User: The target is a Sel1 repeat family protein from Flavobacterium: MKKIICVVSVILFFVSCNKKVEEINTGQKYLKDFNNSKKMEELSNKVLNEGDTIAFLEMSDIYALSSHQKEFLWYALRMATDYEYHGAYYEAYFILHTDYDIEKHEGVNKLANYYLLKAYELGNKDCKASIKERFNQSEIPTSKEYWRTFN

The starting minibinder has 79 residues: SEIIEEAIEALDPDEVDEVIEILEPVLSTLRAKARAVIREIARQGGNASEEASERLDTLPNQIYQLTQVITALMAKRAQ

Predicted complex (target, then binder):
């Protein structure tokens, strides 16, 4: 246990303290990755064909931090429906809620809420604040109940 | 870096799994913070506050570096 604490501490110290002025604009690193078709093909294959959650999260980072987040919705939906990955349901919610005009498109808002509830039911820990914002704590519906209220 | 690579090399398979288990929640937290910044900027029409801009200077790099470390740990585990 002492060796593990030491290794973790070294890793976290390095990650936290690496703040050099000349540190390359990290948005440029993610944009370079986004434009690396070989890397992106490899990641997409792992997501679509293997349900690889680590590849999914890396792809998500690349899309979001290169200013292409809206385009990732398709992968989030495929990963969610094909593999029932709670992180993909939350990602689909987040993209729809952030990058689409939910005030003008109630169907999009309904779909975002449905995916949020799916992520919640599957145990996603990132969705707690959003659930609180969008639903009364005493009246949180199941995703199934919610979907039935809109057709 | 060389220090991180040496630290990873010193781990046995059970230790690799334990380190990954400790680091994954940290990466998840960093991602959640980055998403909050993206949402804030989108709601402001692309005009970032000074605090949001400062986090955009550090969070992507921290996420990138920790992702590389966890990827290296998983590659070692697969050996």

Where does it sit?

Advisor: Every structure and binding outcome here is predicted rather than measured. Binder helix 1 and early helix 2 cover the target's hydrophobic stretch from Ile4 to Phe14. Further along helix 2, arginines reach target Asp61, Glu91 and Phe94, while helix 3 lies against target Thr26, Lys29 and Tyr30.

User: How do the binder mutations serine 28 to alanine and arginine 31 to proline affect the bound state?

Advisor: It is predicted to be greatly destabilised, so the start remains the incumbent, the best design so far. Binder Arg31 rests against target Leu57 and salt-bridges Asp61, while binder Ser28 only grazes target Asp126. The variant cannot be placed reliably; proline removes the charge and probably disrupts helix 2.

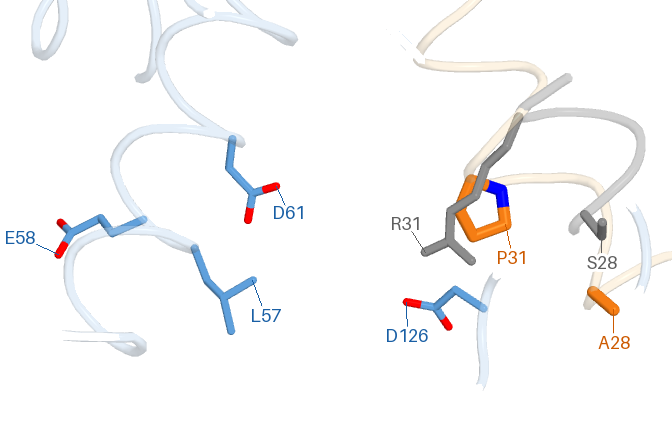
Arginine 31 to proline and serine 28 to alanine (old gray, new orange), with target Leu57, Asp61 and Asp126 in blue. Each close-up shows one of several predicted models, with close polar atoms joined by dashes; a bond that most other predictions lack is treated as absent in the text.

User: Explain what alanine 32 to serine and proline 60 to alanine do.

Advisor: They greatly enhance predicted binding and are carried forward. Binder Ser32 gains a hydrogen bond to target Asp126. Binder Ala60 still touches target Thr26 and Leu65, and may suit helix 3 better than proline. Either mutation could be responsible.

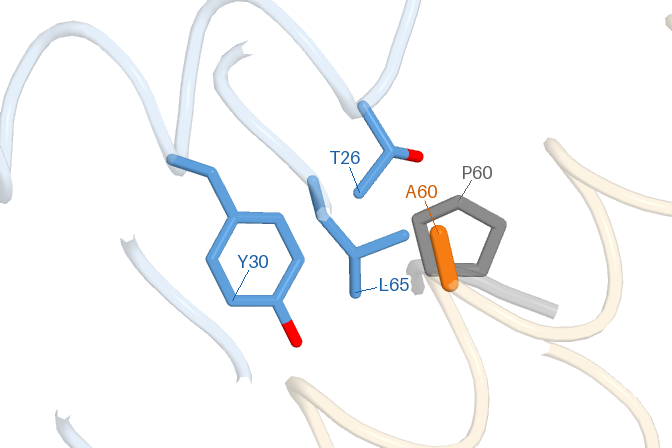
Proline 60 to alanine, with target Thr26, Tyr30 and Leu65.

User: Does isoleucine 4 to tyrosine with glutamate 15 to glutamine gain affinity?

Advisor: No, predicted affinity is about unchanged, and the incumbent stays. Binder Tyr4 keeps target Phe14 but loses Ile11. Binder Gln15 touches target Lys3 without the former salt bridge, suggesting that bridge is dispensable.

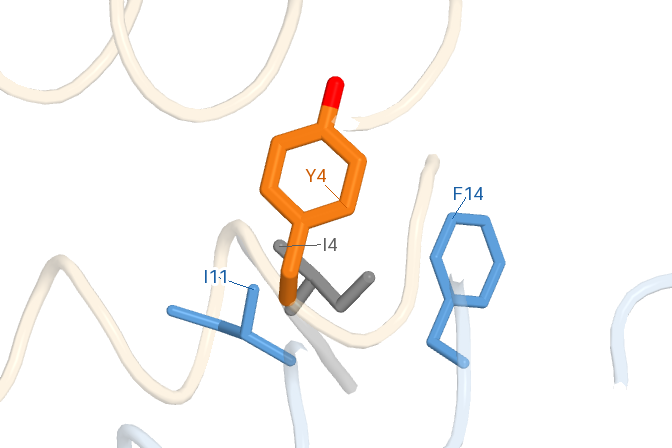
Isoleucine 4 to tyrosine, with target Ile11 and Phe14.

User: With arginine 31 to glutamine and glutamine 65 to alanine, is binding tighter than the incumbent's?

Advisor: No, it is predicted to be far weaker. Binder Gln31 hydrogen-bonds to target Asp61 but loses the salt bridge and the Leu57 contact. Binder Gln65 has little contact to lose, so the missing charge is the likelier cause.

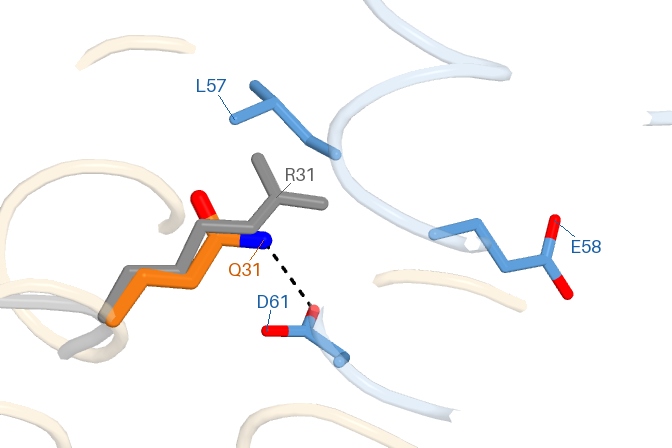
Arginine 31 to glutamine, with target Leu57 and Asp61.

User: Do arginine 31 to valine and leucine 66 to glycine leave less affinity?

Advisor: Yes, far less is predicted, with no dependable bound arrangement. Valine cannot pair with target Asp61. Binder Leu66 only brushes target Ile11 and Val15, but glycine may loosen helix 3.

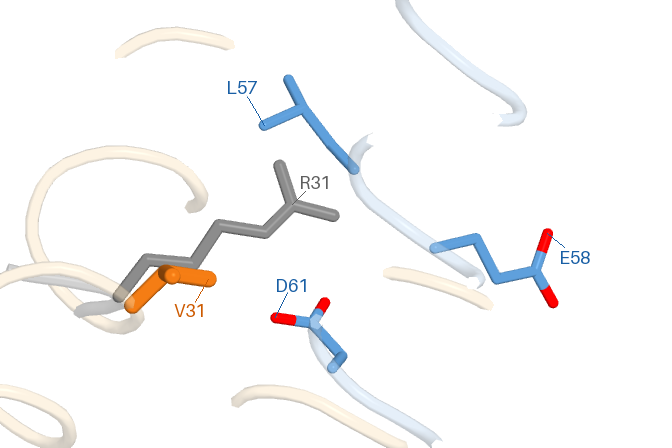
Arginine 31 to valine, laid onto the earlier pose, with target Leu57 and Asp61.

User: How would you characterise isoleucine 3 to glutamate with glutamine 62 to tyrosine?

Advisor: The modelled complex is about as stable, so neither is kept. Binder Glu3 meets target Phe14, and binder Tyr62 extends from target Val15 to Ser16. Extra contact need not bring a benefit.

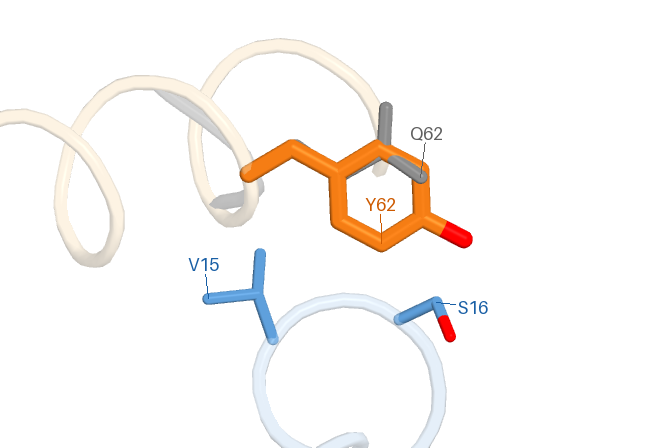
Glutamine 62 to tyrosine, with target Val15 and Ser16.

User: What do lysine 33 to arginine and tyrosine 64 to aspartate do?

Advisor: They severely impair predicted binding. Binder position 33 has no steady contact either way. Binder Asp64 gains a salt bridge to target Lys29 but loses the packing against Tyr30, suggesting the aromatic ring is worth more than the charge pair.

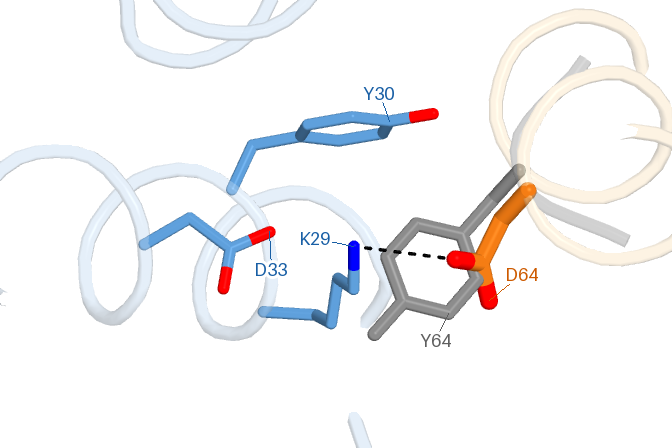
Tyrosine 64 to aspartate, with target Lys29, Tyr30 and Asp33.

User: Is alanine 42 to lysine with threonine 71 to leucine a gain in affinity?

Advisor: Yes, predicted affinity improves, giving a new incumbent. Binder Lys42 keeps target Thr98 and reaches Asp99 with a complementary charge, while binder Leu71 newly grazes target Ile54 and Glu58. The salt bridge may help, but this trial does not isolate it.

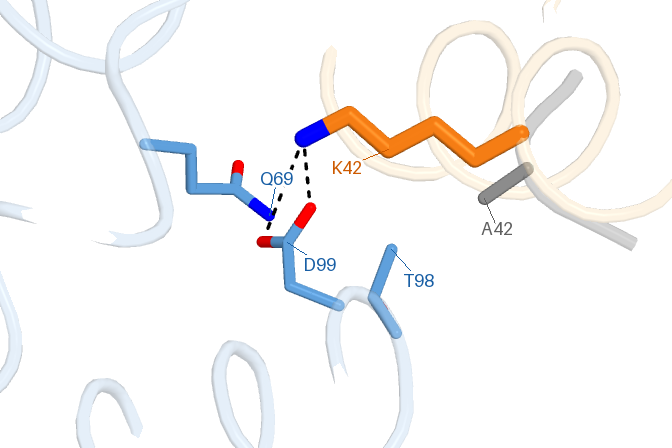
Alanine 42 to lysine, with target Thr98 and Asp99.

User: Do valine 19 to tyrosine and aspartate 57 to tyrosine tighten binding?

Advisor: No, modelled binding is weaker. Binder Tyr57 loses aspartate's hydrogen bond to the target's Thr26 backbone. Binder Tyr19 still meets target Ile4 and Val8, but helix 1 sheds contacts, perhaps displaced by the larger ring.

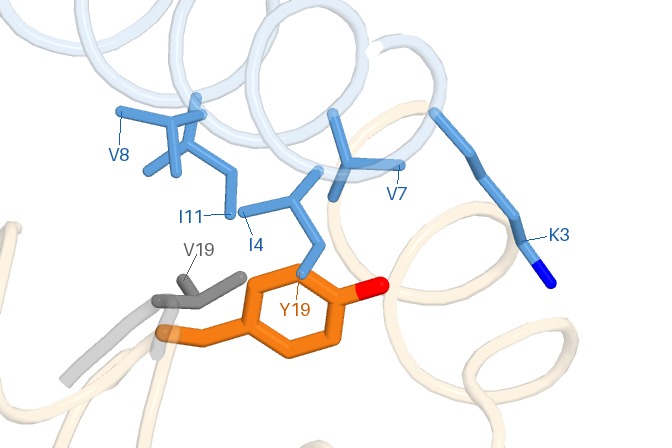
Valine 19 to tyrosine, with target Ile4, Val7 and Val8.

User: Does the variant with leucine 66 to valine and methionine 74 to leucine retain less affinity?

Advisor: No, it is predicted to retain about the same, and the incumbent stands. These side chains still touch target Val15 and Ile54 respectively, as expected of conservative hydrophobic swaps.

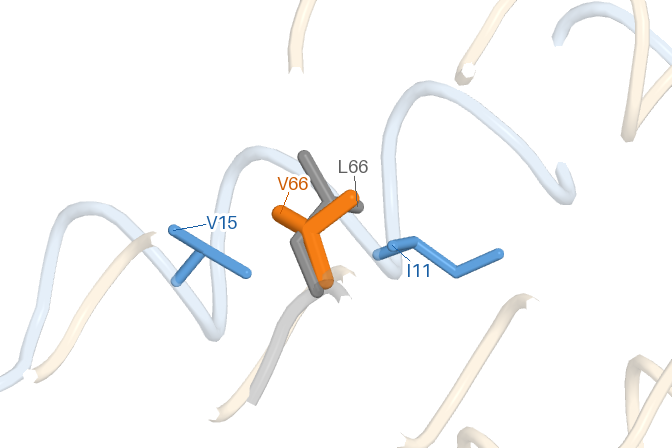
Leucine 66 to valine, with target Ile11 and Val15.

User: What is the impact of alanine 60 to serine and tyrosine 64 to aspartate?

Advisor: The modelled bound state is greatly destabilised, and its geometry is uncertain. In the incumbent, Ala60 sits against target Thr26 and Leu65. Serine may suit that spot poorly, but losing the binder's Tyr64 ring again accompanies a large drop.

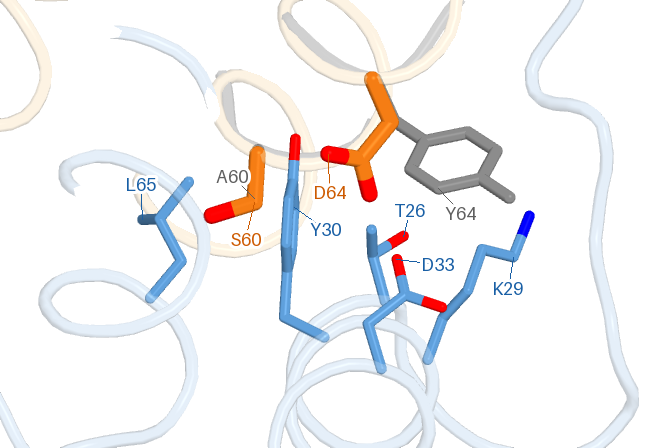
Alanine 60 to serine and tyrosine 64 to aspartate, laid onto the earlier pose, with target Thr26, Lys29, Tyr30 and Leu65.

User: Explain the effect of arginine 39 to tyrosine and lysine 42 to alanine.

Advisor: They leave predicted binding about unchanged and are not adopted. Binder Ala42 gives up the bridge to target Asp99, while binder Tyr39 adds target His97 to Phe94 and Thr98. The effects may cancel, or both may be small.

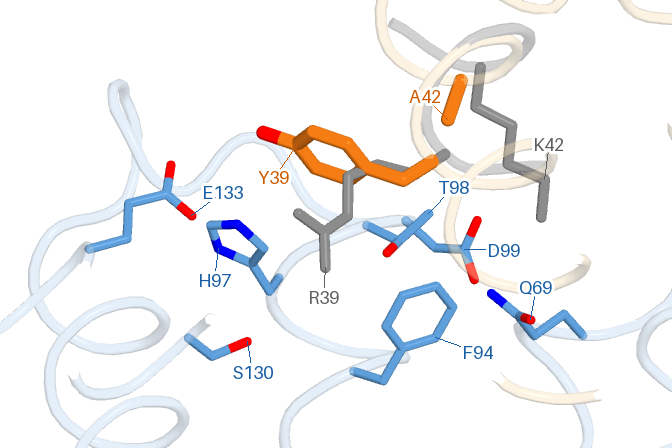
Arginine 39 to tyrosine and lysine 42 to alanine, with target Phe94, His97, Thr98 and Asp99.

User: Do isoleucine 20 to arginine and threonine 58 to aspartate raise affinity?

Advisor: Yes, computed affinity improves, and this becomes the incumbent. Binder Arg20 newly skims target Ile54, and binder Asp58 loses a faint contact with target Lys19. Elsewhere, binder Thr67 meets target Glu58, but the contacts do not clearly explain the gain.

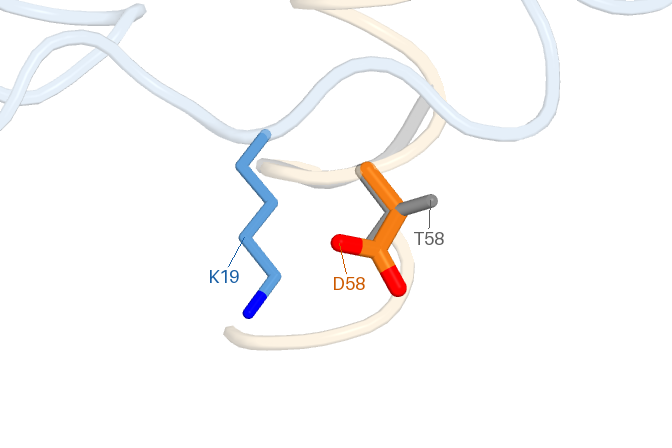
Threonine 58 to aspartate, with target Lys19.

User: Is binding tighter with arginine 39 to methionine and isoleucine 63 to methionine?

Advisor: No, it is predicted to be weaker. Binder Met39 removes a positive charge near target Arg134, and binder Met63 settles against target Asp61 and Leu65. Both look favourable, so the cause is unclear, though binder Ile38 loses target Ala64.

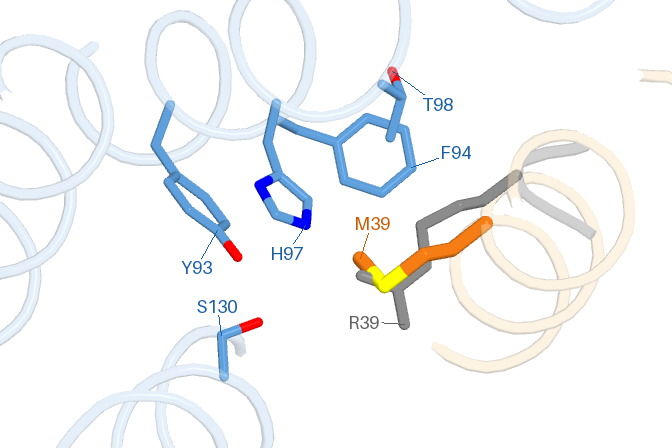
Arginine 39 to methionine, with target Phe94, His97 and Thr98.

User: Is less affinity retained with glutamate 15 to phenylalanine and arginine 35 to asparagine?

Advisor: Yes, far less is predicted. The incumbent's Arg35 bridges to target Asp61, hydrogen-bonds to Ser60 and lies against Ala64 and Phe94. The shorter asparagine keeps only Phe94 and bonds to target Gln69. Binder Phe15 loses target Lys3, but that bridge seems dispensable from the glutamine trial, pointing to position 35.

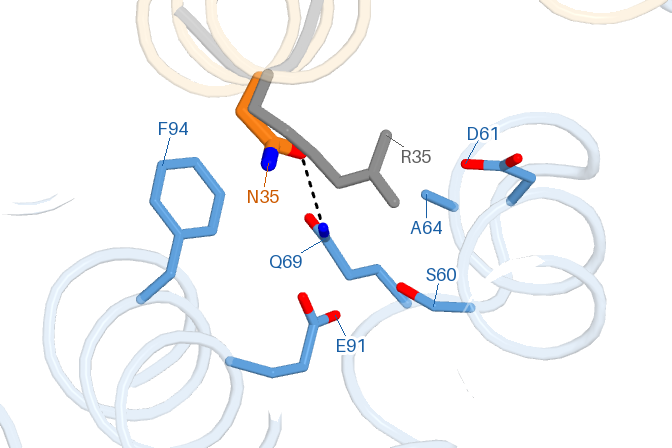
Arginine 35 to asparagine, with target Ser60, Asp61, Gln69 and Phe94.

User: How do arginine 20 to leucine and aspartate 57 to arginine affect the bound state?

Advisor: It is predicted to be destabilised. Neither new side chain makes steady contact. The hydrogen bond from binder Asp57 to the target's Thr26 backbone disappears, as with tyrosine, suggesting it contributes.

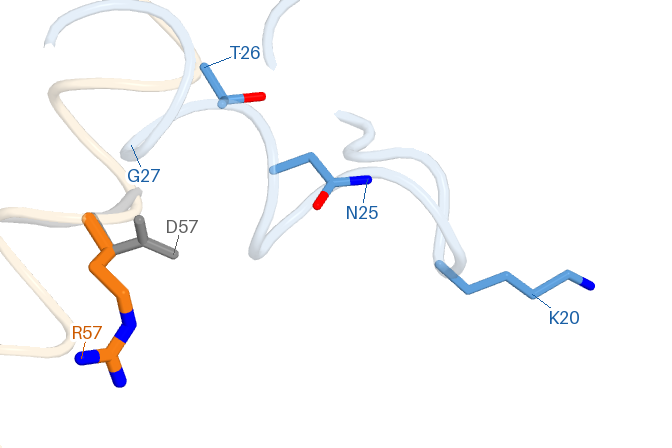
Aspartate 57 to arginine, with target Lys20 and Thr26.

User: What do isoleucine 38 to tyrosine and isoleucine 63 to leucine do to binding?

Advisor: They are predicted to impair it greatly. Binder Leu63 keeps the same light contacts, but binder Tyr38 leaves target Ala64 for Gln69 and Phe94, and binder Lys42 loses packing against target Asp99. The ring is probably too bulky for isoleucine's place.

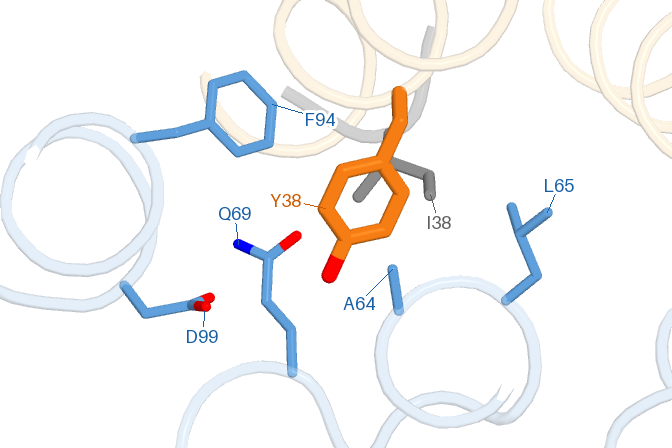
Isoleucine 38 to tyrosine, with target Ala64, Gln69 and Phe94.

User: Which design is best overall?

Advisor: The best carries alanine 32 to serine, proline 60 to alanine, alanine 42 to lysine, threonine 71 to leucine, isoleucine 20 to arginine and threonine 58 to aspartate. It is predicted to bind far better than the start, with a confidently modelled interface: SEIIEEAIEALDPDEVDEVREILEPVLSTLRSKARAVIREIKRQGGNASEEASERLDDLANQIYQLTQVILALMAKRAQ

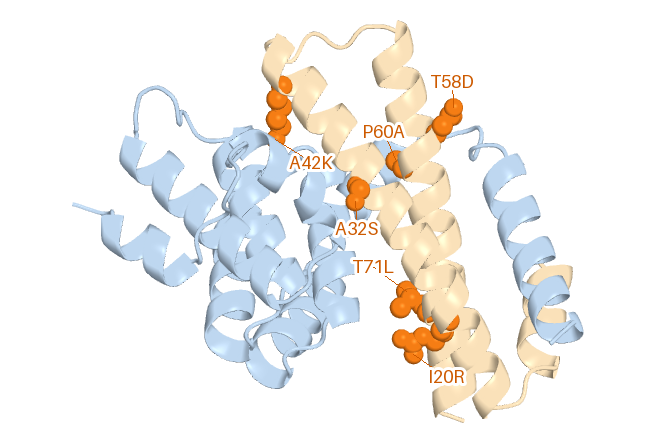
The final complex, target pale blue and binder pale orange, with side chains that differ from the start as orange spheres.

User: What does this target want from a binder?

Advisor: The predictions favour long, positive side chains at binder positions 31 and 35 around target Asp61, and an aromatic ring at binder 64 against target Lys29 and Tyr30. Aliphatic binder residues at 19, 22 and 23 cover the target's hydrophobic first helix, and binder Ile38 fits against target Ala64. The binder's Ser32, Lys42 and Asp57 supply polar links, with a small Ala60 in helix 3.

Because mutations come in pairs, individual roles remain inferences. Still, the predictions argue against shortening or neutralising binder Arg31 and Arg35, putting aspartate at 64, replacing Asp57, adding bulk at 19 or 38, and placing proline or glycine within the helices.